# Nanobody variants against a bacterial YdhG-like domain-containing protein

Target sequence: MTELLATLDHPHKAGIERLRALILGLDRRITEAIKWNAPSFRLDDHFATFRLYPPKNIQLILHTGATAKSNTRAFAIDDPEGLLAWPASDRCVLTLASAEELASHEAAVLGIVRQWIAQL

Starting nanobody, numbered sequentially along the chain: QVQLQESGGGLVQAGGSLRLSCVASGRTDLIDVTVWFRQAPGKERKFVAAIQGTEPYYAESVKGRFTISRDNAKNTVHLQMNSLKPEDTAVYYCHSMLADGYSGYWGKGTQVTVSS

A model of the two together, with the target as the first chain:
């Protein structure tokens, strides 16, 4: 994890590092690893993984894990600021244009991640 | 699933040019973004360039020298590398990411060697 972040060539590296720190701060049981060529966060299985490319913005994928699941379930997340896109009922993409947008929406971002964790 | 095959690597003197190709086959309709990475011996893979739709993205170290483009008719992404430097020496890997947000596929790589 640390070595990948230390050598990351991404214009939003600082925002990615801030969001990483915020996620790890939500629950001491959360661990991190490299999955899908990106920083990823785990409780029982992985539930949140950065999408680093294209390096246009800050993207975090919320999902149900590294192991294929046969049971698809719908998540119900309050997203009043419209930060999420939903390619599937059990997978969404949180997008922030910059570290400044993250700072402006920090409570909303953490609220989204807390809701996701609670429904795992 | 998607299969990727890189070509166009080789040995070139500093200041020269090479054109890499990444040909995709299989479910190419699902590809959202294609990325070129490179890996020098003993180092981590590093981002070089990406294309999403028609929109290109470049690492700072290659801006102005490299051009990424896509030929949809041939399911091919190209990396035109001009003004090559010895530090561009690496294995270059093509990586396609699908629209599902995290699925991706790797080519086997093509060696680029730039002699001084």
């Amino acid at each position: 994890m640390t070595e990948l972040l230390a050598t990351l060539d991404h214009p939003h590296k600082a925002g990615i590092e801030r969001l990483r720190a915020l996620i790890l701060g939500l629950d001491r049981r959360i661990t991190e690893a490299i999955k899908w060529n990106a920083p990823s966060f785990r409780l029982d299985d992985h539930f949140a993984t950065f999408r680093l490319y294209p390096p246009k913005n800050i993207q975090l994928i919320l999902h149900t894990g590294a192991t294929a699941k046969s049971n698809t379930r719908a998540f119900a997340i309050d997203d009043p600021e419209g930060l999420l896109a939903w390619p599937a009922s059990d997978r969404c993409v949180l997008t922030l244009a910059s570290a400044e947008e993250l700072a402006s929406h920090e409570a909303a971002v953490l609220g989204i991640v807390r809701q996701w964790i609670a429904q795992l | 699933q998607v299969q990727l095959q890189e070509s166009g690597g080789g040995l070139v003197q500093a200041g020269g040019s090479l054109r890499l190709s990444c040909v995709a086959s299989g479910r190419t309709d699902l590809i959202d973004v294609t990325v070129w990475f490179r890996q020098a011996p003993g180092k981590e893979r590093k981002f070089v360039a990406a294309i999403q739709g028609t929109e290109p993205y470049y690492a700072e170290s290659v801006k102005g020298r490299f051009t990424i483009s896509r030929d949809n008719a041939k399911n091919t992404v190209h990396l035109q590398m001009n003004s090559l430097k010895p530090e561009d020496t690496a294995v270059y890997y093509c990586h396609s990411m699908l629209a599902d947000g995290y699925s991706g596929y790797w080519g086997k790589g093509t060696q680029v060697t730039v002699s001084s």

All structures were generated by a model, and their effects on binding were predicted rather than measured.

## 1. V33P and Y102F

In the starting nanobody, Val33 of CDR1 rested on the target's Pro54, and Tyr102 of CDR3 lay against the target's Trp36, His63 and Arg91. Mutating both was predicted to weaken binding.

Pro33 still met Pro54 and Phe102 added the target's Ile61, but the salt bridge from the binder's Asp32 to the target's Arg51 disappeared. Proline may have distorted CDR1, although neither mutation was isolated.

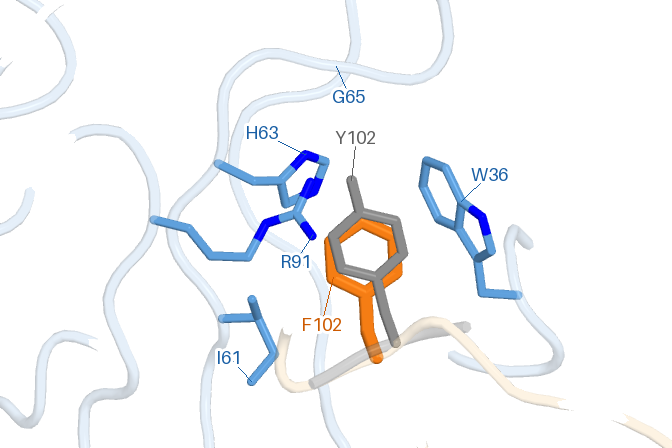
Y102F near target Trp36, Ile61, His63 and Arg91, with the old side chain gray, the new one orange and target residues blue. The close-ups each come from a single predicted structure, whose polar contacts are dashed; only those that persist from model to model count as bonds in the text.

## 2. L98Y

Leu98 in CDR3 only grazed the target's Arg51. Tyrosine here left predicted binding about the same, and the baseline stood.

Tyr98 was equally peripheral, so its ring probably had little to pack against. A new hydrogen bond from the binder's Tyr102 to the target's Gly65 backbone brought no evident benefit.

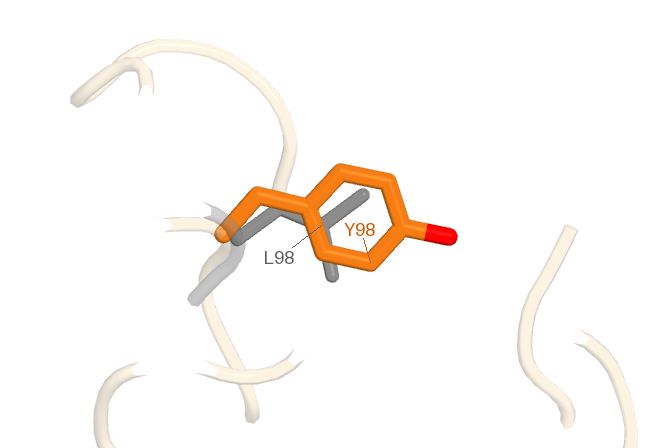
L98Y, with no target residue close enough to draw.

## 3. V33P and Y57I

This variant changed Val33, on the target's Pro54, and Tyr57 of CDR2, which spanned the target's Pro54, Pro55 and Lys56. By the model, it was far less likely to bind.

No reliable binding arrangement emerged. Both mutations faced the same target loop, and either could have undermined the fit.

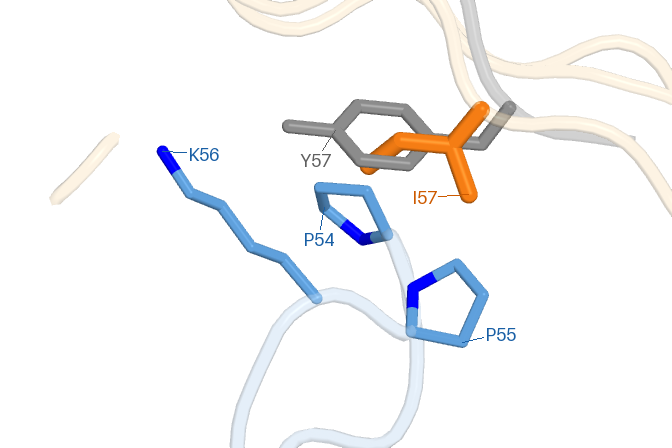
Y57I beside target Pro54, Pro55 and Lys56.

## 4. V33M and Q52W

Val33 and the CDR2 residue Gln52 both leaned on the target's Pro54. Replacing them was predicted to weaken binding greatly.

The model could not place the nanobody with confidence. Two larger side chains may have crowded the proline, but their effects could not be separated.

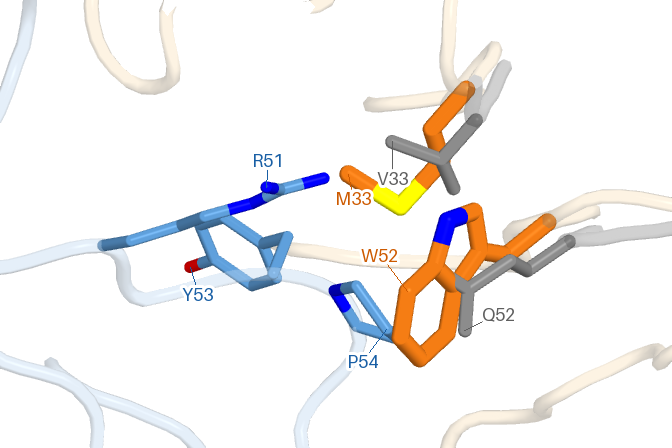
V33M and Q52W near target Arg51, Tyr53 and Pro54.

## 5. Y57I

Here only Tyr57, covering the target's Pro54, Pro55 and Lys56, was changed. The variant was much less likely to bind, by the model.

The docking was again uncertain, so Y57I was enough for a large loss without V33P. Aromatic rings stack well on prolines, and branched isoleucine probably could not supply that flat face.

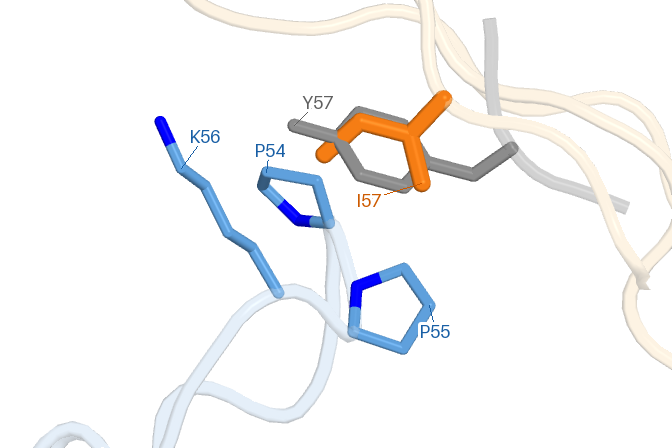
Y57I with target Pro54, Pro55 and Lys56.

## 6. L98R

Leu98, at the fringe of the target's Arg51, became arginine. This was predicted to strengthen binding, and the variant became the baseline.

Arg98 hydrogen-bonded to Arg51 through backbone. Elsewhere in CDR3, Asp100 packed on the target's Pro87, Gly101 made a backbone hydrogen bond to the target's Arg91, and Ser103 hydrogen-bonded to the target's Trp36. The binder's Tyr102 left Trp36 and His63. The gain seemed to come from a resettled loop more than from direct contact by the new charge.

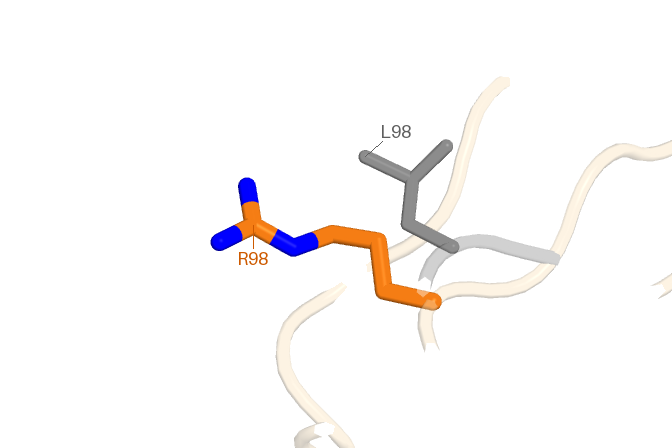
L98R, with no target residue within drawing distance.

## 7. Y57L

On the L98R baseline, leucine replaced Tyr57 over the target's Pro54, Pro55 and Lys56. Predicted binding weakened sharply.

No dependable complex was found. Leucine branches farther from the backbone than isoleucine yet fared similarly, suggesting that hydrophobicity alone could not replace tyrosine.

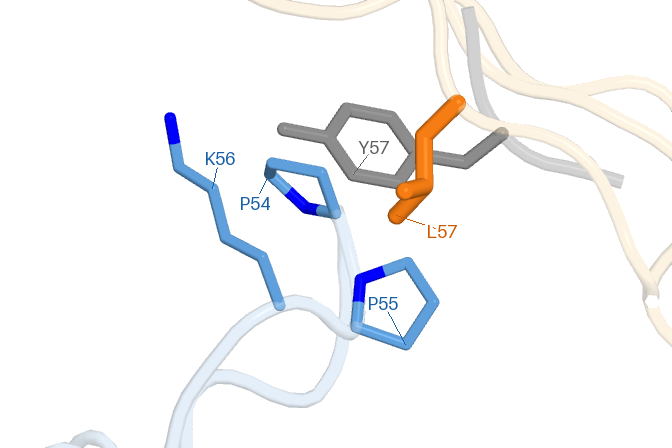
Y57L next to target Pro54, Pro55 and Lys56.

## 8. Y102S

In the baseline, Tyr102 now lay against the target's Ala68 and Arg91. With serine, the nanobody was about as likely to bind, by the model, and the mutation was not kept.

Ser102 scarcely reached Arg91, while the binder's Lys46 gained a hydrogen bond to the target's Thr7 backbone. The ring had apparently contributed little in that position.

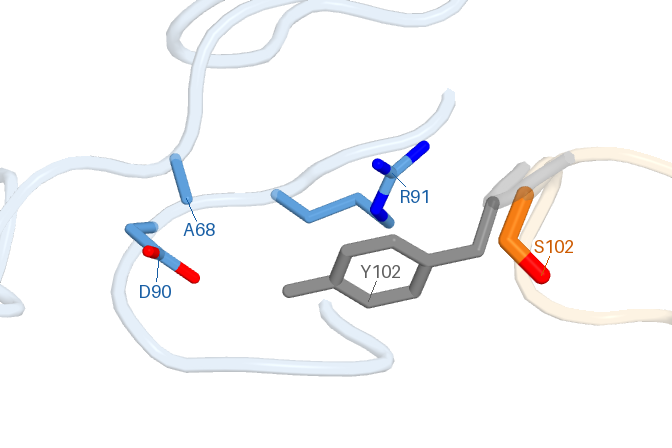
Y102S near target Ala68, Asp90 and Arg91.

## 9. D32K and Y102F

Asp32 in CDR1 formed a salt bridge with the target's Arg51, while Tyr102 touched the target's Ala68 and Arg91. The double mutation made binding less likely, by the model.

Lys32 found no stable partner. Phe102 packed on the target's Trp36, Ile61, His63 and Arg91, but the hydrogen bonds from the binder's Arg98, Gly101 and Ser103 were lost. Putting a positive charge near Arg51 was a plausible cause, though it was not tested alone.

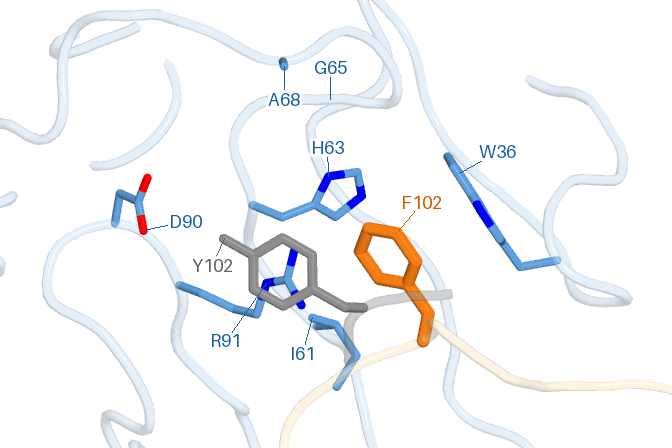
Y102F among target Trp36, Ile61, His63, Ala68 and Arg91.

## 10. Y102H

Histidine took the place of Tyr102, beside the target's Ala68 and Arg91. Predicted binding hardly moved, so tyrosine stayed.

His102 packed on the target's Trp36 and His63 and hydrogen-bonded to Arg91. The binder's Asp100, Gly101 and Ser103 lost their hydrogen bonds, which may have cancelled the gains.

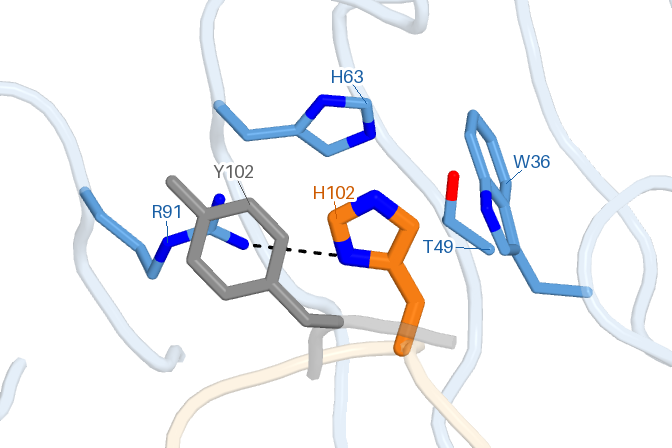
Y102H with target Trp36, Thr49, His63 and Arg91, the old binder laid onto the new pose.

## 11. Y57I

Isoleucine again replaced Tyr57 over the target's Pro54, Pro55 and Lys56, now with Arg98 present. The model predicted much weaker binding.

Ile57 did reach all three residues, while the binder's Gly101 and Ser103 lost their hydrogen bonds. Touching the same partners was evidently insufficient, perhaps because the ring had covered them more fully.

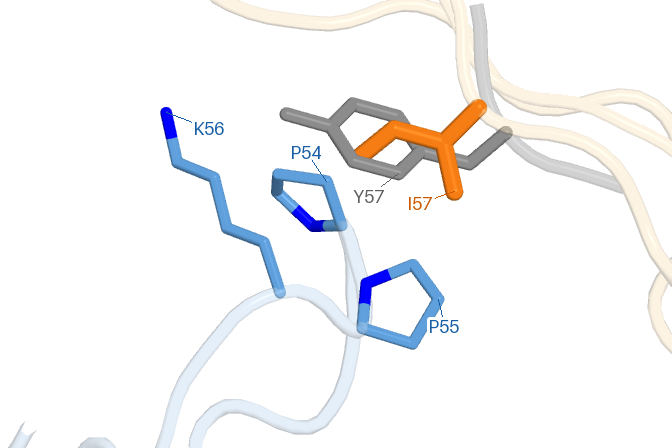
Y57I against target Pro54, Pro55 and Lys56.

## 12. Y102L

Tyr102, contacting the target's Ala68 and Arg91, became leucine. By the model, this variant was more likely to bind, and it was carried forward along with Arg98.

Leu102 settled among the target's Trp36, Thr49, Ile61, His63 and Arg91. A compact nonpolar side chain probably filled this patch better than tyrosine, serine or histidine. That apparently outweighed losing the hydrogen bonds of the binder's Gly101 and Ser103 and the contact between its Met97 and the target's Tyr53.

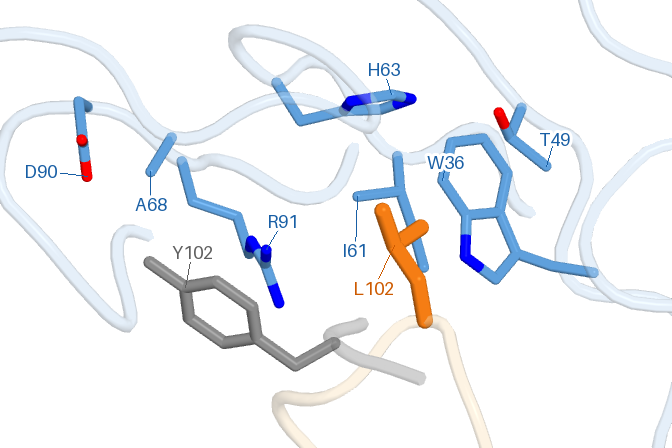
Y102L amid target Trp36, Thr49, Ile61, His63 and Arg91.

## 13. V33M

Val33, on the target's Pro54, was lengthened to methionine. The mutation was predicted to weaken binding and was dropped.

Met33 reached the target's Tyr53 as well as Pro54, but in CDR3, Arg98 lost its backbone hydrogen bond to the target's Arg51 and Asp100 left the target's Pro87. The extra bulk may have nudged that loop out of place.

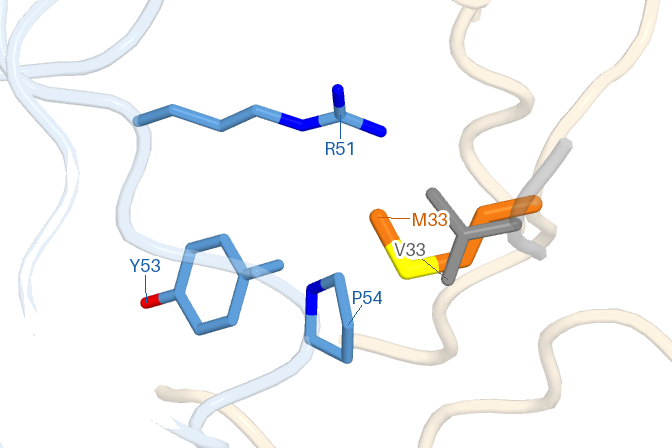
V33M beside target Arg51, Tyr53 and Pro54.

## 14. M97L

Met97 in CDR3 packed against the target's Arg51. Leucine made no clear difference to predicted binding, and the baseline was retained.

Leu97 lay on the target's Tyr53 instead, apparently trading one packing contact for a comparable one.

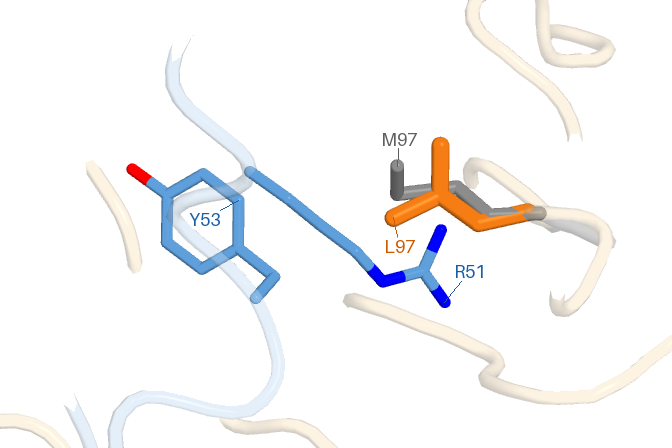
M97L near target Arg51 and Tyr53.

## 15. G101A

Gly101 in CDR3 brushed the target's Arg51, Ile61 and Arg91. The alanine variant was about equally likely to bind, by the model, and was not adopted.

Ala101 made a backbone hydrogen bond to Arg51. The methyl group seemed to fit, but the new bond gave no clear advantage.

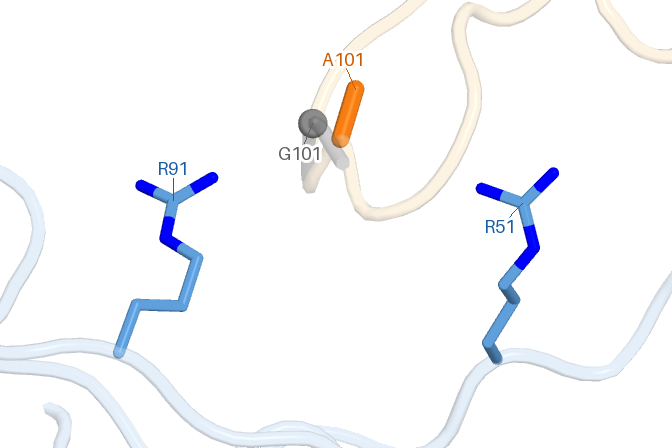
G101A with target Arg51 and Arg91.

## 16. V33Y and L102Q

Val33 sat on the target's Pro54, and Leu102 occupied the target patch of Trp36, Thr49, Ile61, His63 and Arg91. Changing both left the nanobody far less likely to bind, by the model.

Its placement became unreliable. Crowding by Tyr33, a polar amide in the largely nonpolar patch, or both could have been responsible.

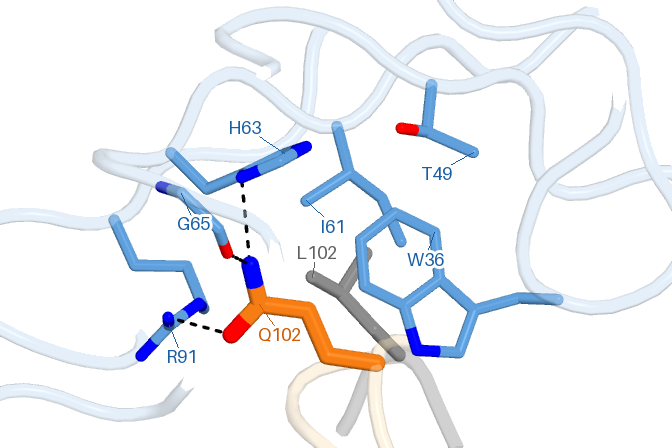
L102Q near target Trp36, Thr49, Ile61, His63 and Arg91.

## 17. L102F and S103D

These mutations replaced Leu102 in the patch around the target's Trp36 and Ile61, and Ser103, which only skimmed Trp36. Predicted binding was essentially unchanged, and neither was kept.

Phe102 preserved leucine's partners, Asp103 packed on Trp36, and the binder's Gly101 gained a backbone hydrogen bond to the target's Arg51. The patch seemed to accept another nonpolar side chain, though the two mutations could have offset each other.

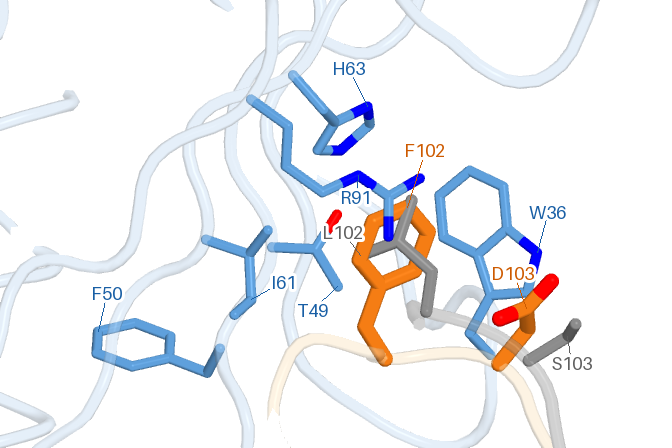
L102F and S103D around target Trp36, Thr49, Ile61, His63 and Arg91.

## 18. Y57V and L102Q

Tyr57 covered the target's Pro54, Pro55 and Lys56, while Leu102 filled the target's Trp36 patch. Together, the mutations were predicted to weaken binding severely.

Val57 no longer reached Lys56, and Gln102 kept only glancing contact with the target's Trp36 and Arg91. The binder's Arg98 also lost its backbone hydrogen bond. A new salt bridge from the binder's Glu55 to Lys56 did not compensate. Packing had thinned at both sites, so neither mutation could be singled out.

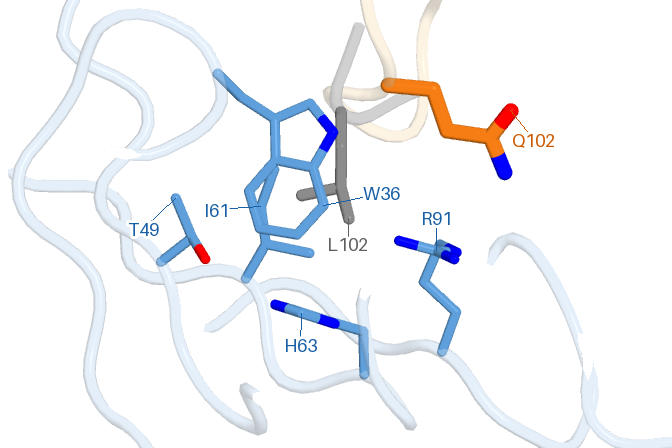
L102Q beside target Trp36, Thr49, Ile61, His63 and Arg91.

## 19. A99K and G101A

In CDR3, Ala99 lightly touched the target's Arg51, and Gly101 brushed the target's Arg51, Ile61 and Arg91. The pair of mutations was predicted to strengthen binding, and both entered the baseline.

Lys99 remained peripheral, and Ala101 again made a backbone hydrogen bond to Arg51. The binder's Val33 gained contact with the target's Tyr53, and its Asp100 with the target's Val93. Because G101A alone had been neutral, the gain probably required Lys99, alone or in combination, but lysine's own contacts did not explain it.

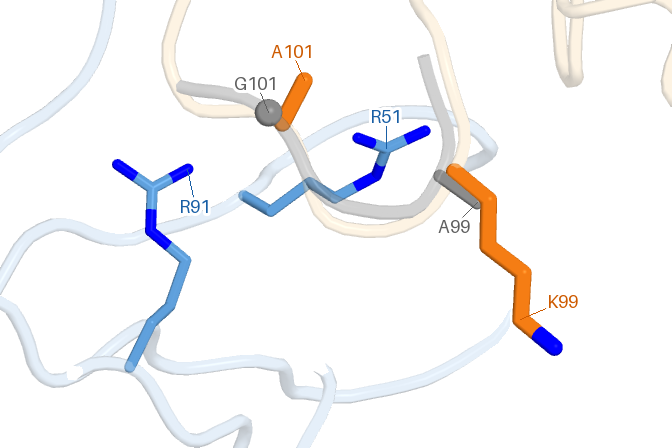
A99K and G101A near target Arg51 and Arg91.

## The final design and what the target favors

The best design carried L98R, A99K, G101A and Y102L, all in CDR3. By the model, it was far more likely to bind than the starting nanobody, and its interface was predicted with confidence.

Final sequence: QVQLQESGGGLVQAGGSLRLSCVASGRTDLIDVTVWFRQAPGKERKFVAAIQGTEPYYAESVKGRFTISRDNAKNTVHLQMNSLKPEDTAVYYCHSMRKDALSGYWGKGTQVTVSS

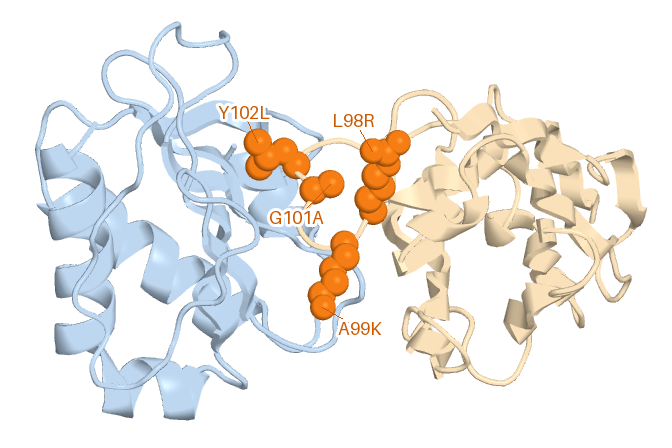
The final complex, with the target pale blue, the binder pale orange and side chains that differ from the start as orange spheres.

The predictions favored two packing anchors. One was the binder's Tyr57 across the target's Pro54, Pro55 and Lys56, supported by binder Val33, Val35, Phe37, Phe47 and Gln52 along the target's Tyr53 to Pro55. The other was a nonpolar residue at binder position 102 against the target's Trp36, Thr49, Ile61, His63 and Arg91. Leucine did best there, and phenylalanine matched it when paired with Asp103.

Between these anchors, the target's Arg51 took a salt bridge from the binder's Asp32, packing from Met97 and backbone hydrogen bonds from Arg98 and Ala101. Basic residues at binder positions 98 and 99 were favored, possibly through loop shape, with Lys99 tested only alongside Ala101.

The predictions argued most strongly against aliphatic replacements for Tyr57, and also against enlarging Val33. Pro33, Lys32, Trp52 and Gln102 appeared only in unfavorable double mutants, so the case against each was less certain.